# Recognizing a Charged Helix-and-Loop Surface on a Putative Transcriptional Regulator

A surface that mixes acids, bases and exposed backbone is awkward to bind, because each polar group taken out of water needs a new partner, and a charge that attracts one neighbor may repel the next. A putative transcriptional regulator from Pseudomonadota posed this problem to an antibody Fv. All structures and binding effects described here were computed, and none was measured.

Target sequence: MDKVTLQTKLGTAVRERRQALEYSQDTFADAIGMHRAYYSAIERGERNVTLATLAKVAEGLDMPIAALMAQAKL

Starting Fv: VH: QVQLVQSGAEVKKPGASVKVSCKASGYTFTYYGLHWVRQAPGQGLEWMGRIGLYYGTTKYAPRLQDRVTMTRDTSTSTVYMELSSLRSEDTAVYYCARHGLSTPSYWGQGTTVTVSS VL: DVVMTQSPLSLPVTLGQPASISCKSSQSLVDSDGERNLNWFQQRPGQSPRRLIYEASNRISGVPDRFSGSGSGTDFTLKISRVEAEDVGVYYCMQRGDDSRTFGQGTRLEIK

A model of the two together, with the target as the first chain:
Amino acid sequence: MDKVTLQTKLGTAVRERRQALEYSQDTFADAIGMHRAYYSAIERGERNVTLATLAKVAEGLDMPIAALMAQAKL
Amino acid sequence: QVQLVQSGAEVKKPGASVKVSCKASGYTFTYYGLHWVRQAPGQGLEWMGRIGLYYGTTKYAPRLQDRVTMTRDTSTSTVYMELSSLRSEDTAVYYCARHGLSTPSYWGQGTTVTVSS
Amino acid sequence: DVVMTQSPLSLPVTLGQPASISCKSSQSLVDSDGERNLNWFQQRPGQSPRRLIYEASNRISGVPDRFSGSGSGTDFTLKISRVEAEDVGVYYCMQRGDDSRTFGQGTRLEIK
């Protein structure tokens, strides 16, 4: 699976979960201590995140990394 | 079909606590968060807080933060809202609600809590 | 805290005529990606509320197309193009632009 497809699938799953929890994009970025522009780019599939970044995002989304990856179909 | 079914009406004295349940069915319980909203007689809606259902992560309205606790039991697909140190102004209908961004919102039928001496 | 102000608070309307409800926020509800963090809810007499509009202008599935939302920044509007008897109730805007949620005071729509 190429990098663009991986990043897009993850970004979509992150966005969908954030929306299911009724967070705004900016409020969520602030709550997890992440720059708004950087977080926005993750949701758009424009970042190849580290495991540490992914763990921070998943914790803020109230789910384990494994569940987030399953929702992303990864 | 998605359903949220709440526990029955409660009558409490000032200073007591109340615990209202909300049982979810028809969807994957941990995928959406749940919100609690109350409505005093003749008044508008007041958001009380939300709970994420995978780990139980909560955020409460600042006015209620000291008195409200939200929990869940994933084995029974049930969310609980407990409000302590009850006052007469806590008399209201309490709703649980599931929202997503673009999905239909689903609300419980409401639970009337009456606080009177 | 984000303060939400609705007007009018009482809205008597003749059946079949349009209705318009205003909602103003104390700060912008627009995110960095242009998401508008404003929902509209309807509560019919004796019923639980239901959401009509998300992201200021998008109808929830099953909501009649006579309901429309508009606005950005701090000013938002809900319109009903032709009021029907079933539209009687109280309408609330709600912000989700901060880590809490705030409803407007509500607008009571009545048939006169």

Binder residues are labelled heavy or light, and numbering runs sequentially along each chain, following no antibody convention. Each candidate was made from, and compared with, the best design so far, called the reference.

## The third loops and heavy CDR-H2

The first replacement, heavy H99G, removed a CDR-H3 ring that lay against target E22. With it, the Fv was predicted to bind more readily, and this candidate became the reference. The glycine made little contact, but heavy G100 gained a backbone-to-backbone hydrogen bond with target A20 and light E55 bonded to target Q19, while light-chain bonds to target S40 and T27 disappeared. Removing the ring probably let the loop approach the target helix.

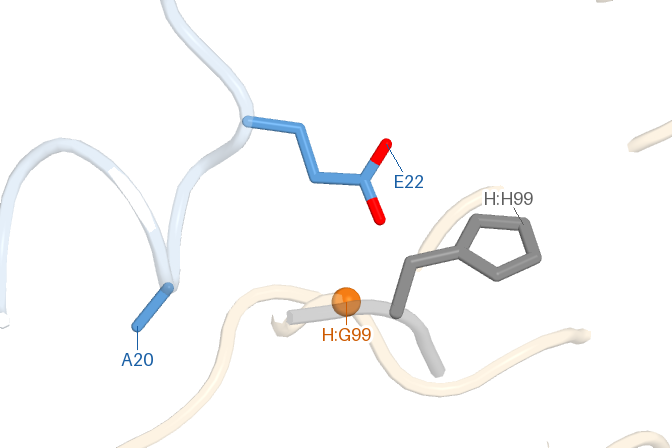
Heavy H99G is shown near target A20 and E22, with the old side chain gray, the new residue orange and target residues blue. Only one of the repeated predictions is pictured each time, with dashes for its possible hydrogen bonds; the text goes by what most predictions agree on, which may be fewer bonds.

Heavy Y54L replaced a CDR-H2 tyrosine that covered target D62, M63, P64 and A67 and bonded to D62 through its backbone. The candidate was computed to bind far less strongly than the reference and was dropped. It could not be placed reliably on the target, so lost aromatic packing was only a plausible explanation.

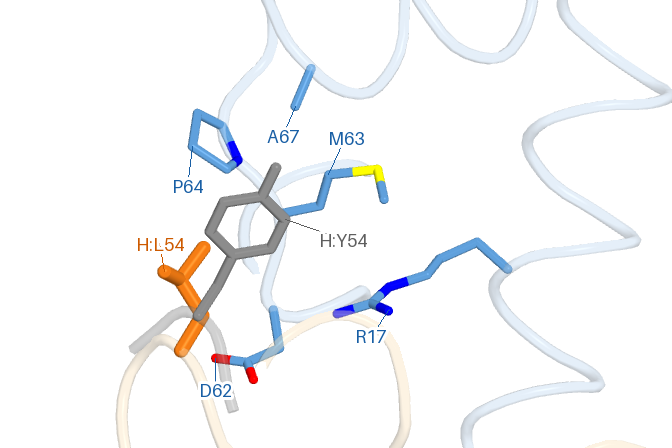
Heavy Y54L is shown with target R17, D62, M63, P64 and A67.

Light R96L changed a CDR-L3 arginine that bonded to the backbone of target Y23 and sat near target R18. The modelled grip was tighter than before, and the replacement was kept. Leucine rested against target E22 and made a backbone hydrogen bond to target S24. Relief of repulsion from R18 may have helped, since the arginine had no compensating salt bridge in this setting.

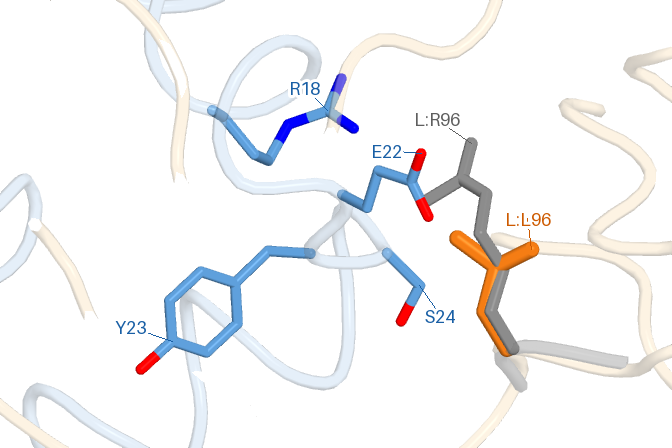
Light R96L is shown with target R18, E22, Y23 and S24.

Heavy G56Y added a ring to a CDR-H2 glycine whose backbone bonded to target D62. The Fv was predicted to bind far less readily, and glycine stayed. Tyrosine only grazed D62, the backbone bonds from heavy positions 56 and 57 to it vanished, and heavy Y54 left target A67. The ring seemed to distort the loop around the aspartate.

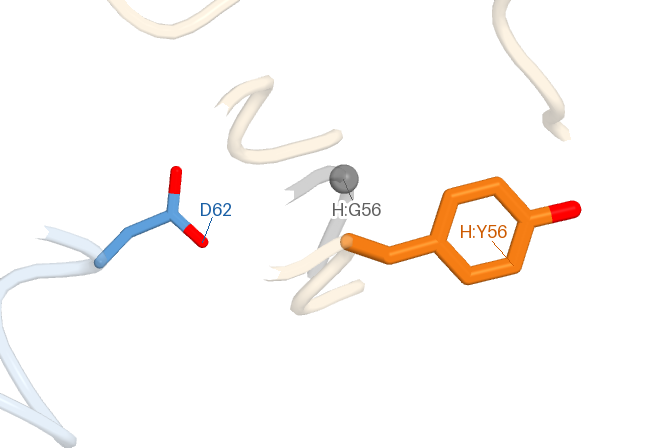
Heavy G56Y is shown beside target D62.

Heavy R50W was paired with light G97L. The arginine had lain against target Y23 and hydrogen-bonded to it, while the glycine had skimmed target S24 and T27. Computed binding was weaker than that of the reference, and neither replacement was kept. Tryptophan met target L21 instead of Y23. Light L97 made backbone bonds to S24 and T27, but light L96 lost its own to S24. Losing Y23 may have mattered, although the two effects could not be separated.

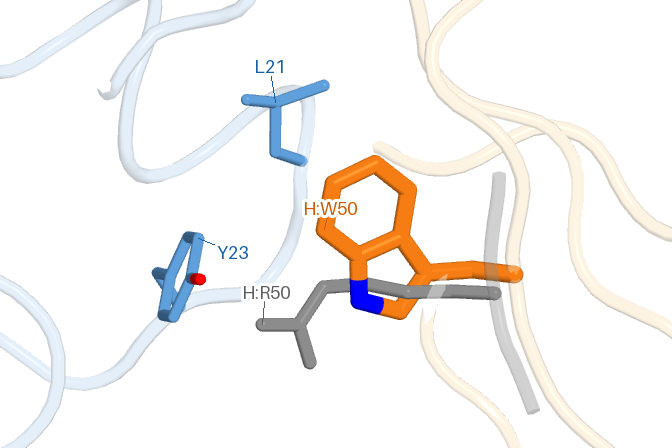
Heavy R50W is shown with target L21 and Y23.

Light D99Y altered a CDR-L3 aspartate that scarcely reached target T27. The predicted grip was about as tight as before, so the reference stood. Tyrosine reached T27 no better, and light E55 lost its bond to target Q19. The position appeared too peripheral to use a larger side chain.

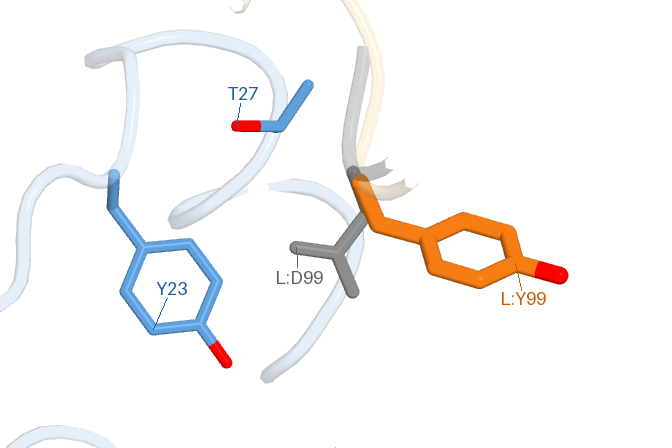
Light D99Y is shown with target Y23 and T27.

## Heavy CDR-H1 and the target helix

Heavy Y31E/G56R introduced opposite charges. The tyrosine had touched and hydrogen-bonded to target Q71, with a backbone bond to target R17, and the glycine had bonded to target D62. The Fv was expected to bind much as before, and the pair was not retained. The Q71 contacts went, but both backbone bonds survived. Heavy position 56 could apparently accept a flexible side chain, though offsetting effects remained possible.

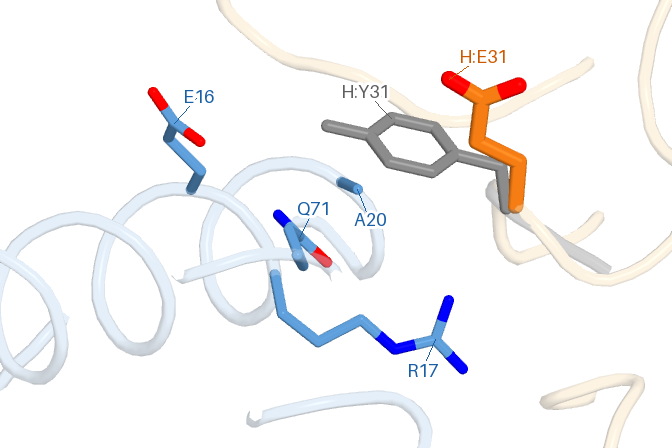
Heavy Y31E is shown with target E16, R17, A20 and Q71.

Heavy T30E/G33P changed CDR-H1 residues whose backbones bonded to target R17 and A20, respectively. The candidate was computed to bind more strongly than the reference and took its place. Glutamate hardly met R17, whereas proline nestled against target A20 and L21. Heavy H35 gained a bond to the A20 backbone and contact with L21, and heavy K59 reached target Y23. In exchange, heavy Y32 and G100 let go of A20, and heavy R50 no longer lay against Y23. A closer nonpolar fit was a reasonable inference, but neither replacement was tested alone.

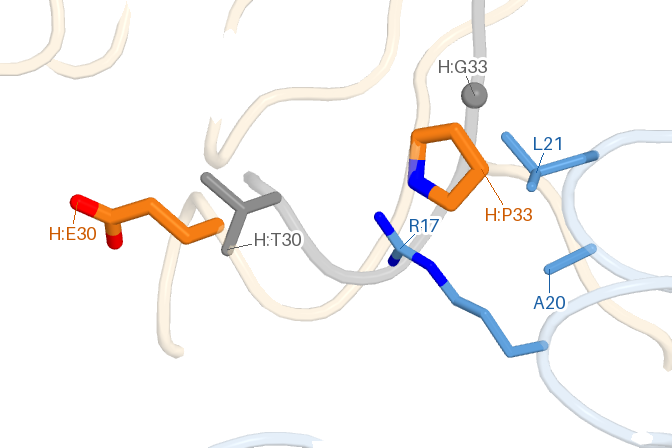
Heavy T30E/G33P is shown with target R17, A20 and L21.

Heavy E30H came with light R101H. The glutamate had brushed target R17, and the CDR-L3 arginine had bonded to the backbone of target E22. The modelled grip was essentially unchanged, as was the reference. Heavy H30 stayed marginal, while light H101 kept the bond and also leaned on E22, suggesting that another hydrogen-bonding side chain could serve there.

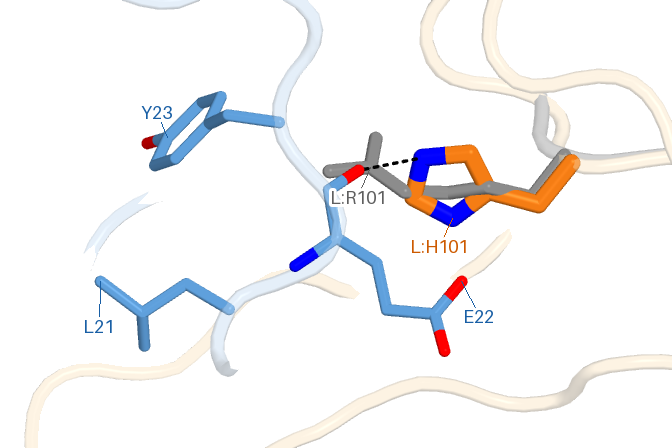
Light R101H is shown with target L21, E22 and Y23.

## Heavy CDR-H2 around target D62

Heavy Y54L was made again in the current reference, where tyrosine still spanned target D62, M63, P64 and A67. The Fv was predicted to bind far less readily, and tyrosine remained. Leucine kept its backbone bond and touched M63 and P64, but no longer covered D62 or A67. Heavy G56 and T57 also lost their backbone bonds to D62. The broad ring probably both supplied packing and braced the loop.

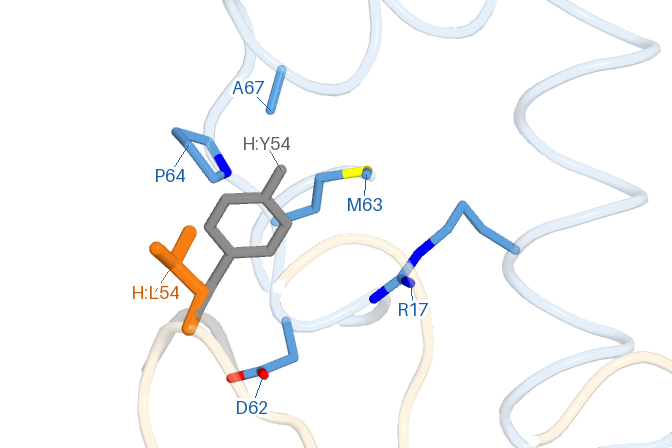
Heavy Y54L is shown among target R17, D62, M63, P64 and A67.

Heavy G56I replaced the glycine that bonded through its backbone to target D62. Computed binding fell far below that of the reference, and the candidate was set aside. Isoleucine lost that bond, and contacts of heavy H35 with target L21 and heavy K59 with target Y23 also lapsed, despite gains elsewhere. Since arginine had preserved the bond and tyrosine had not, rigid or branched bulk near the backbone seemed the likely obstacle.

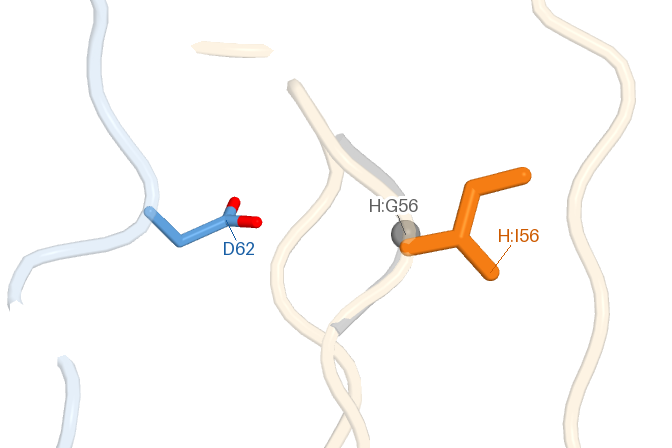
Heavy G56I is shown beside target D62.

Heavy L53I moved the side-chain branch of another residue with a backbone bond to target D62. The predicted grip was looser than before, so leucine stayed. Isoleucine kept its own bond, but heavy G56 lost its bond to D62 and heavy K59 left target Y23. New contacts with target Q71 and L21 evidently did not compensate. Branching beside the backbone may have shifted the loop.

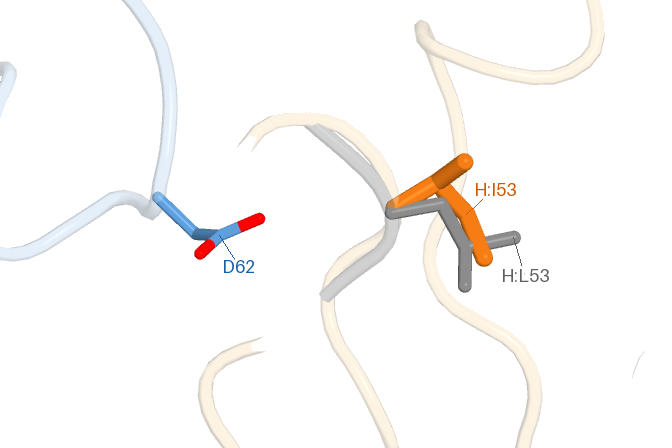
Heavy L53I is shown next to target D62.

## The light chain around target E22, and the CDR-H1 flank

Heavy P33M was combined with light M94K. Proline had fitted against target A20 and L21, and the methionine had only skirted target E22. The Fv was expected to bind far less readily, and both replacements were discarded. Light K94 formed a salt bridge with E22, but heavy M33 held only L21, heavy H35 lost L21, and heavy Y54 lost target M63 and A67. Disturbed packing or the cost of burying lysine could have outweighed the new ion pair.

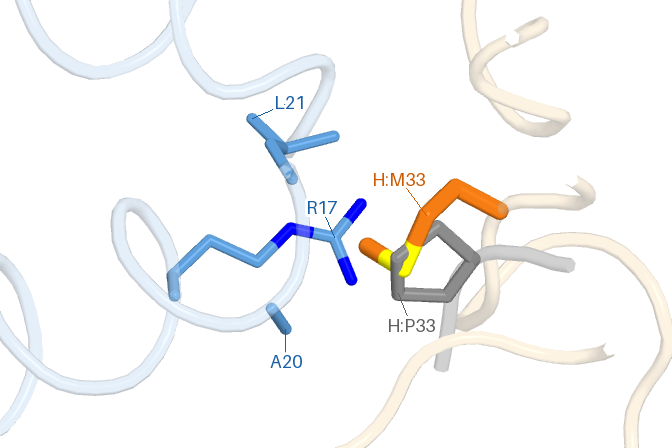
Heavy P33M is shown with target R17, A20 and L21.

Heavy Y31D accompanied light L96R. The tyrosine's backbone had bonded to target R17, and the leucine had rested on target E22. The candidate was computed to bind more strongly than the reference, and both replacements were carried forward. Aspartate kept the backbone bond, and its charge may have suited R17. The restored arginine again lay near target R18, but now pressed against E22 and formed a salt bridge with it. The intervening heavy-chain changes may have made that pairing possible, although arginine's share of the gain was not isolated.

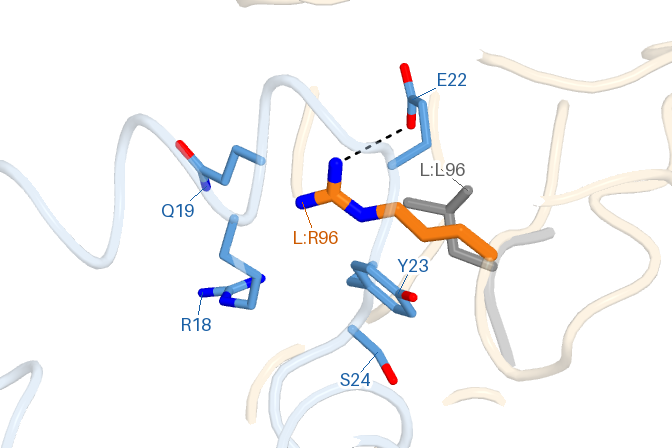
Light L96R is shown with target R18, Q19, E22, Y23 and S24.

Light D31S/R101K changed a CDR-L1 aspartate that bonded to the backbones of target Q25 and D26, close to the like charge of D26, and the arginine that bonded to the backbone of target E22. The modelled grip was no tighter or looser, and the reference stood. Serine touched D26 without those bonds, light E35 picked up the Q25 backbone, and lysine kept the E22 bond while adding contact. Lost bonding and relieved repulsion may have cancelled.

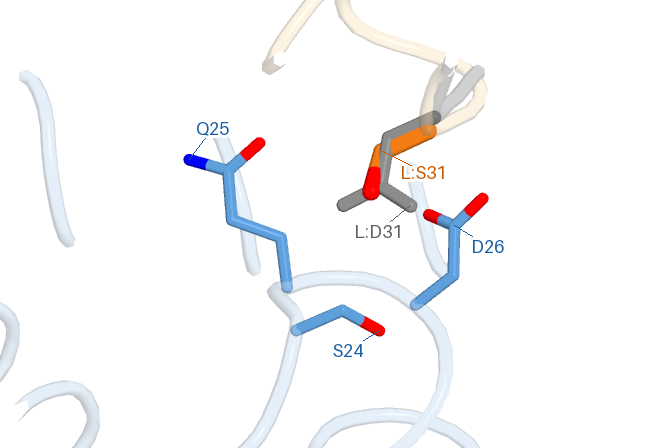
Light D31S is shown with target S24, Q25 and D26.

Heavy E30R, made with light R101K, reversed a charge at the fringe of target R17 while exchanging the arginine bonded to the backbone of target E22. The Fv was predicted to bind about as readily as before, and neither replacement was adopted. Heavy R30 scarcely met R17, and light K101 again bonded to and lay against E22. Charge at heavy position 30 appeared to matter little.

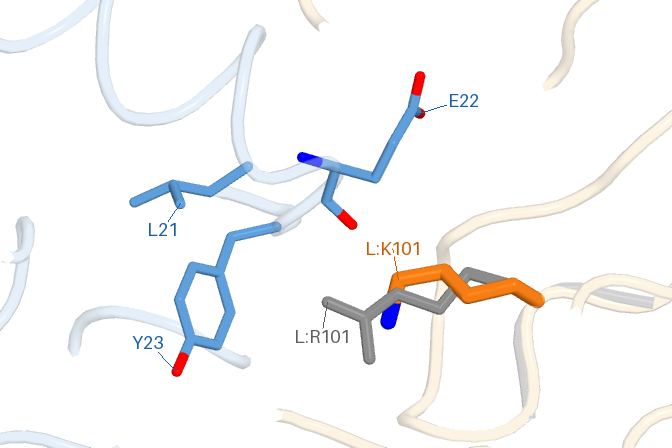
Light R101K is shown with target L21, E22 and Y23.

Light R96K exchanged the arginine that touched and formed a salt bridge with target E22, near target R18. Computed binding roughly matched that of the reference, which was retained. Lysine preserved these relationships and also touched target Y23, suggesting that either cation could do the job.

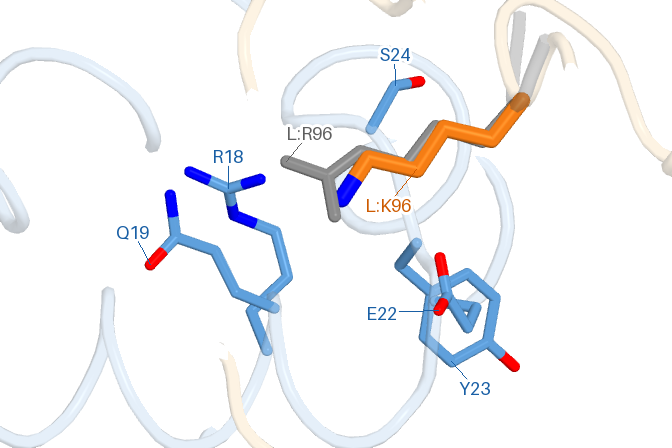
Light R96K is shown with target R18, Q19, E22, Y23 and S24.

## The whole interface

The best design carried heavy T30E/Y31D/G33P/H99G, with the light chain back at its starting sequence. It was predicted to bind far better than the starting Fv, and its interface was modelled with confidence.

Final Fv: VH: QVQLVQSGAEVKKPGASVKVSCKASGYTFEDYPLHWVRQAPGQGLEWMGRIGLYYGTTKYAPRLQDRVTMTRDTSTSTVYMELSSLRSEDTAVYYCARGGLSTPSYWGQGTTVTVSS VL: DVVMTQSPLSLPVTLGQPASISCKSSQSLVDSDGERNLNWFQQRPGQSPRRLIYEASNRISGVPDRFSGSGSGTDFTLKISRVEAEDVGVYYCMQRGDDSRTFGQGTRLEIK

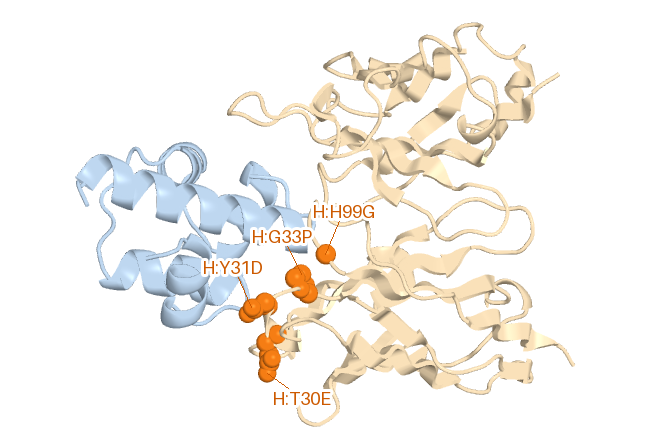
The final complex is shown with the target pale blue, the binder pale orange and side chains that differ from the start as orange spheres.

The predictions favored a CDR-H2 loop whose backbone, from heavy L53 through T57, cradled target D62, with heavy Y54 and Y55 covering the adjoining surface. They disfavored leucine at heavy 54, isoleucine at heavy 53 or 56, and tyrosine at heavy 56. Around target A20 and L21 they favored compact residues, namely glycine at heavy 99 and, on the evidence of paired replacements, proline at heavy 33.

The favored design met target E22 with light R51, a cation at light 96 and a hydrogen-bond donor at light 101, while light D33, E35 and E55 paired with target arginines. Heavy R50 held target Y23, and heavy D31 offered its backbone to target R17. Heavy 30 and light 31 and 99 tolerated the alternatives tried. Overall, the predictions favored charges that reached a partner, and weighed against a new salt bridge that came with the loss of established packing.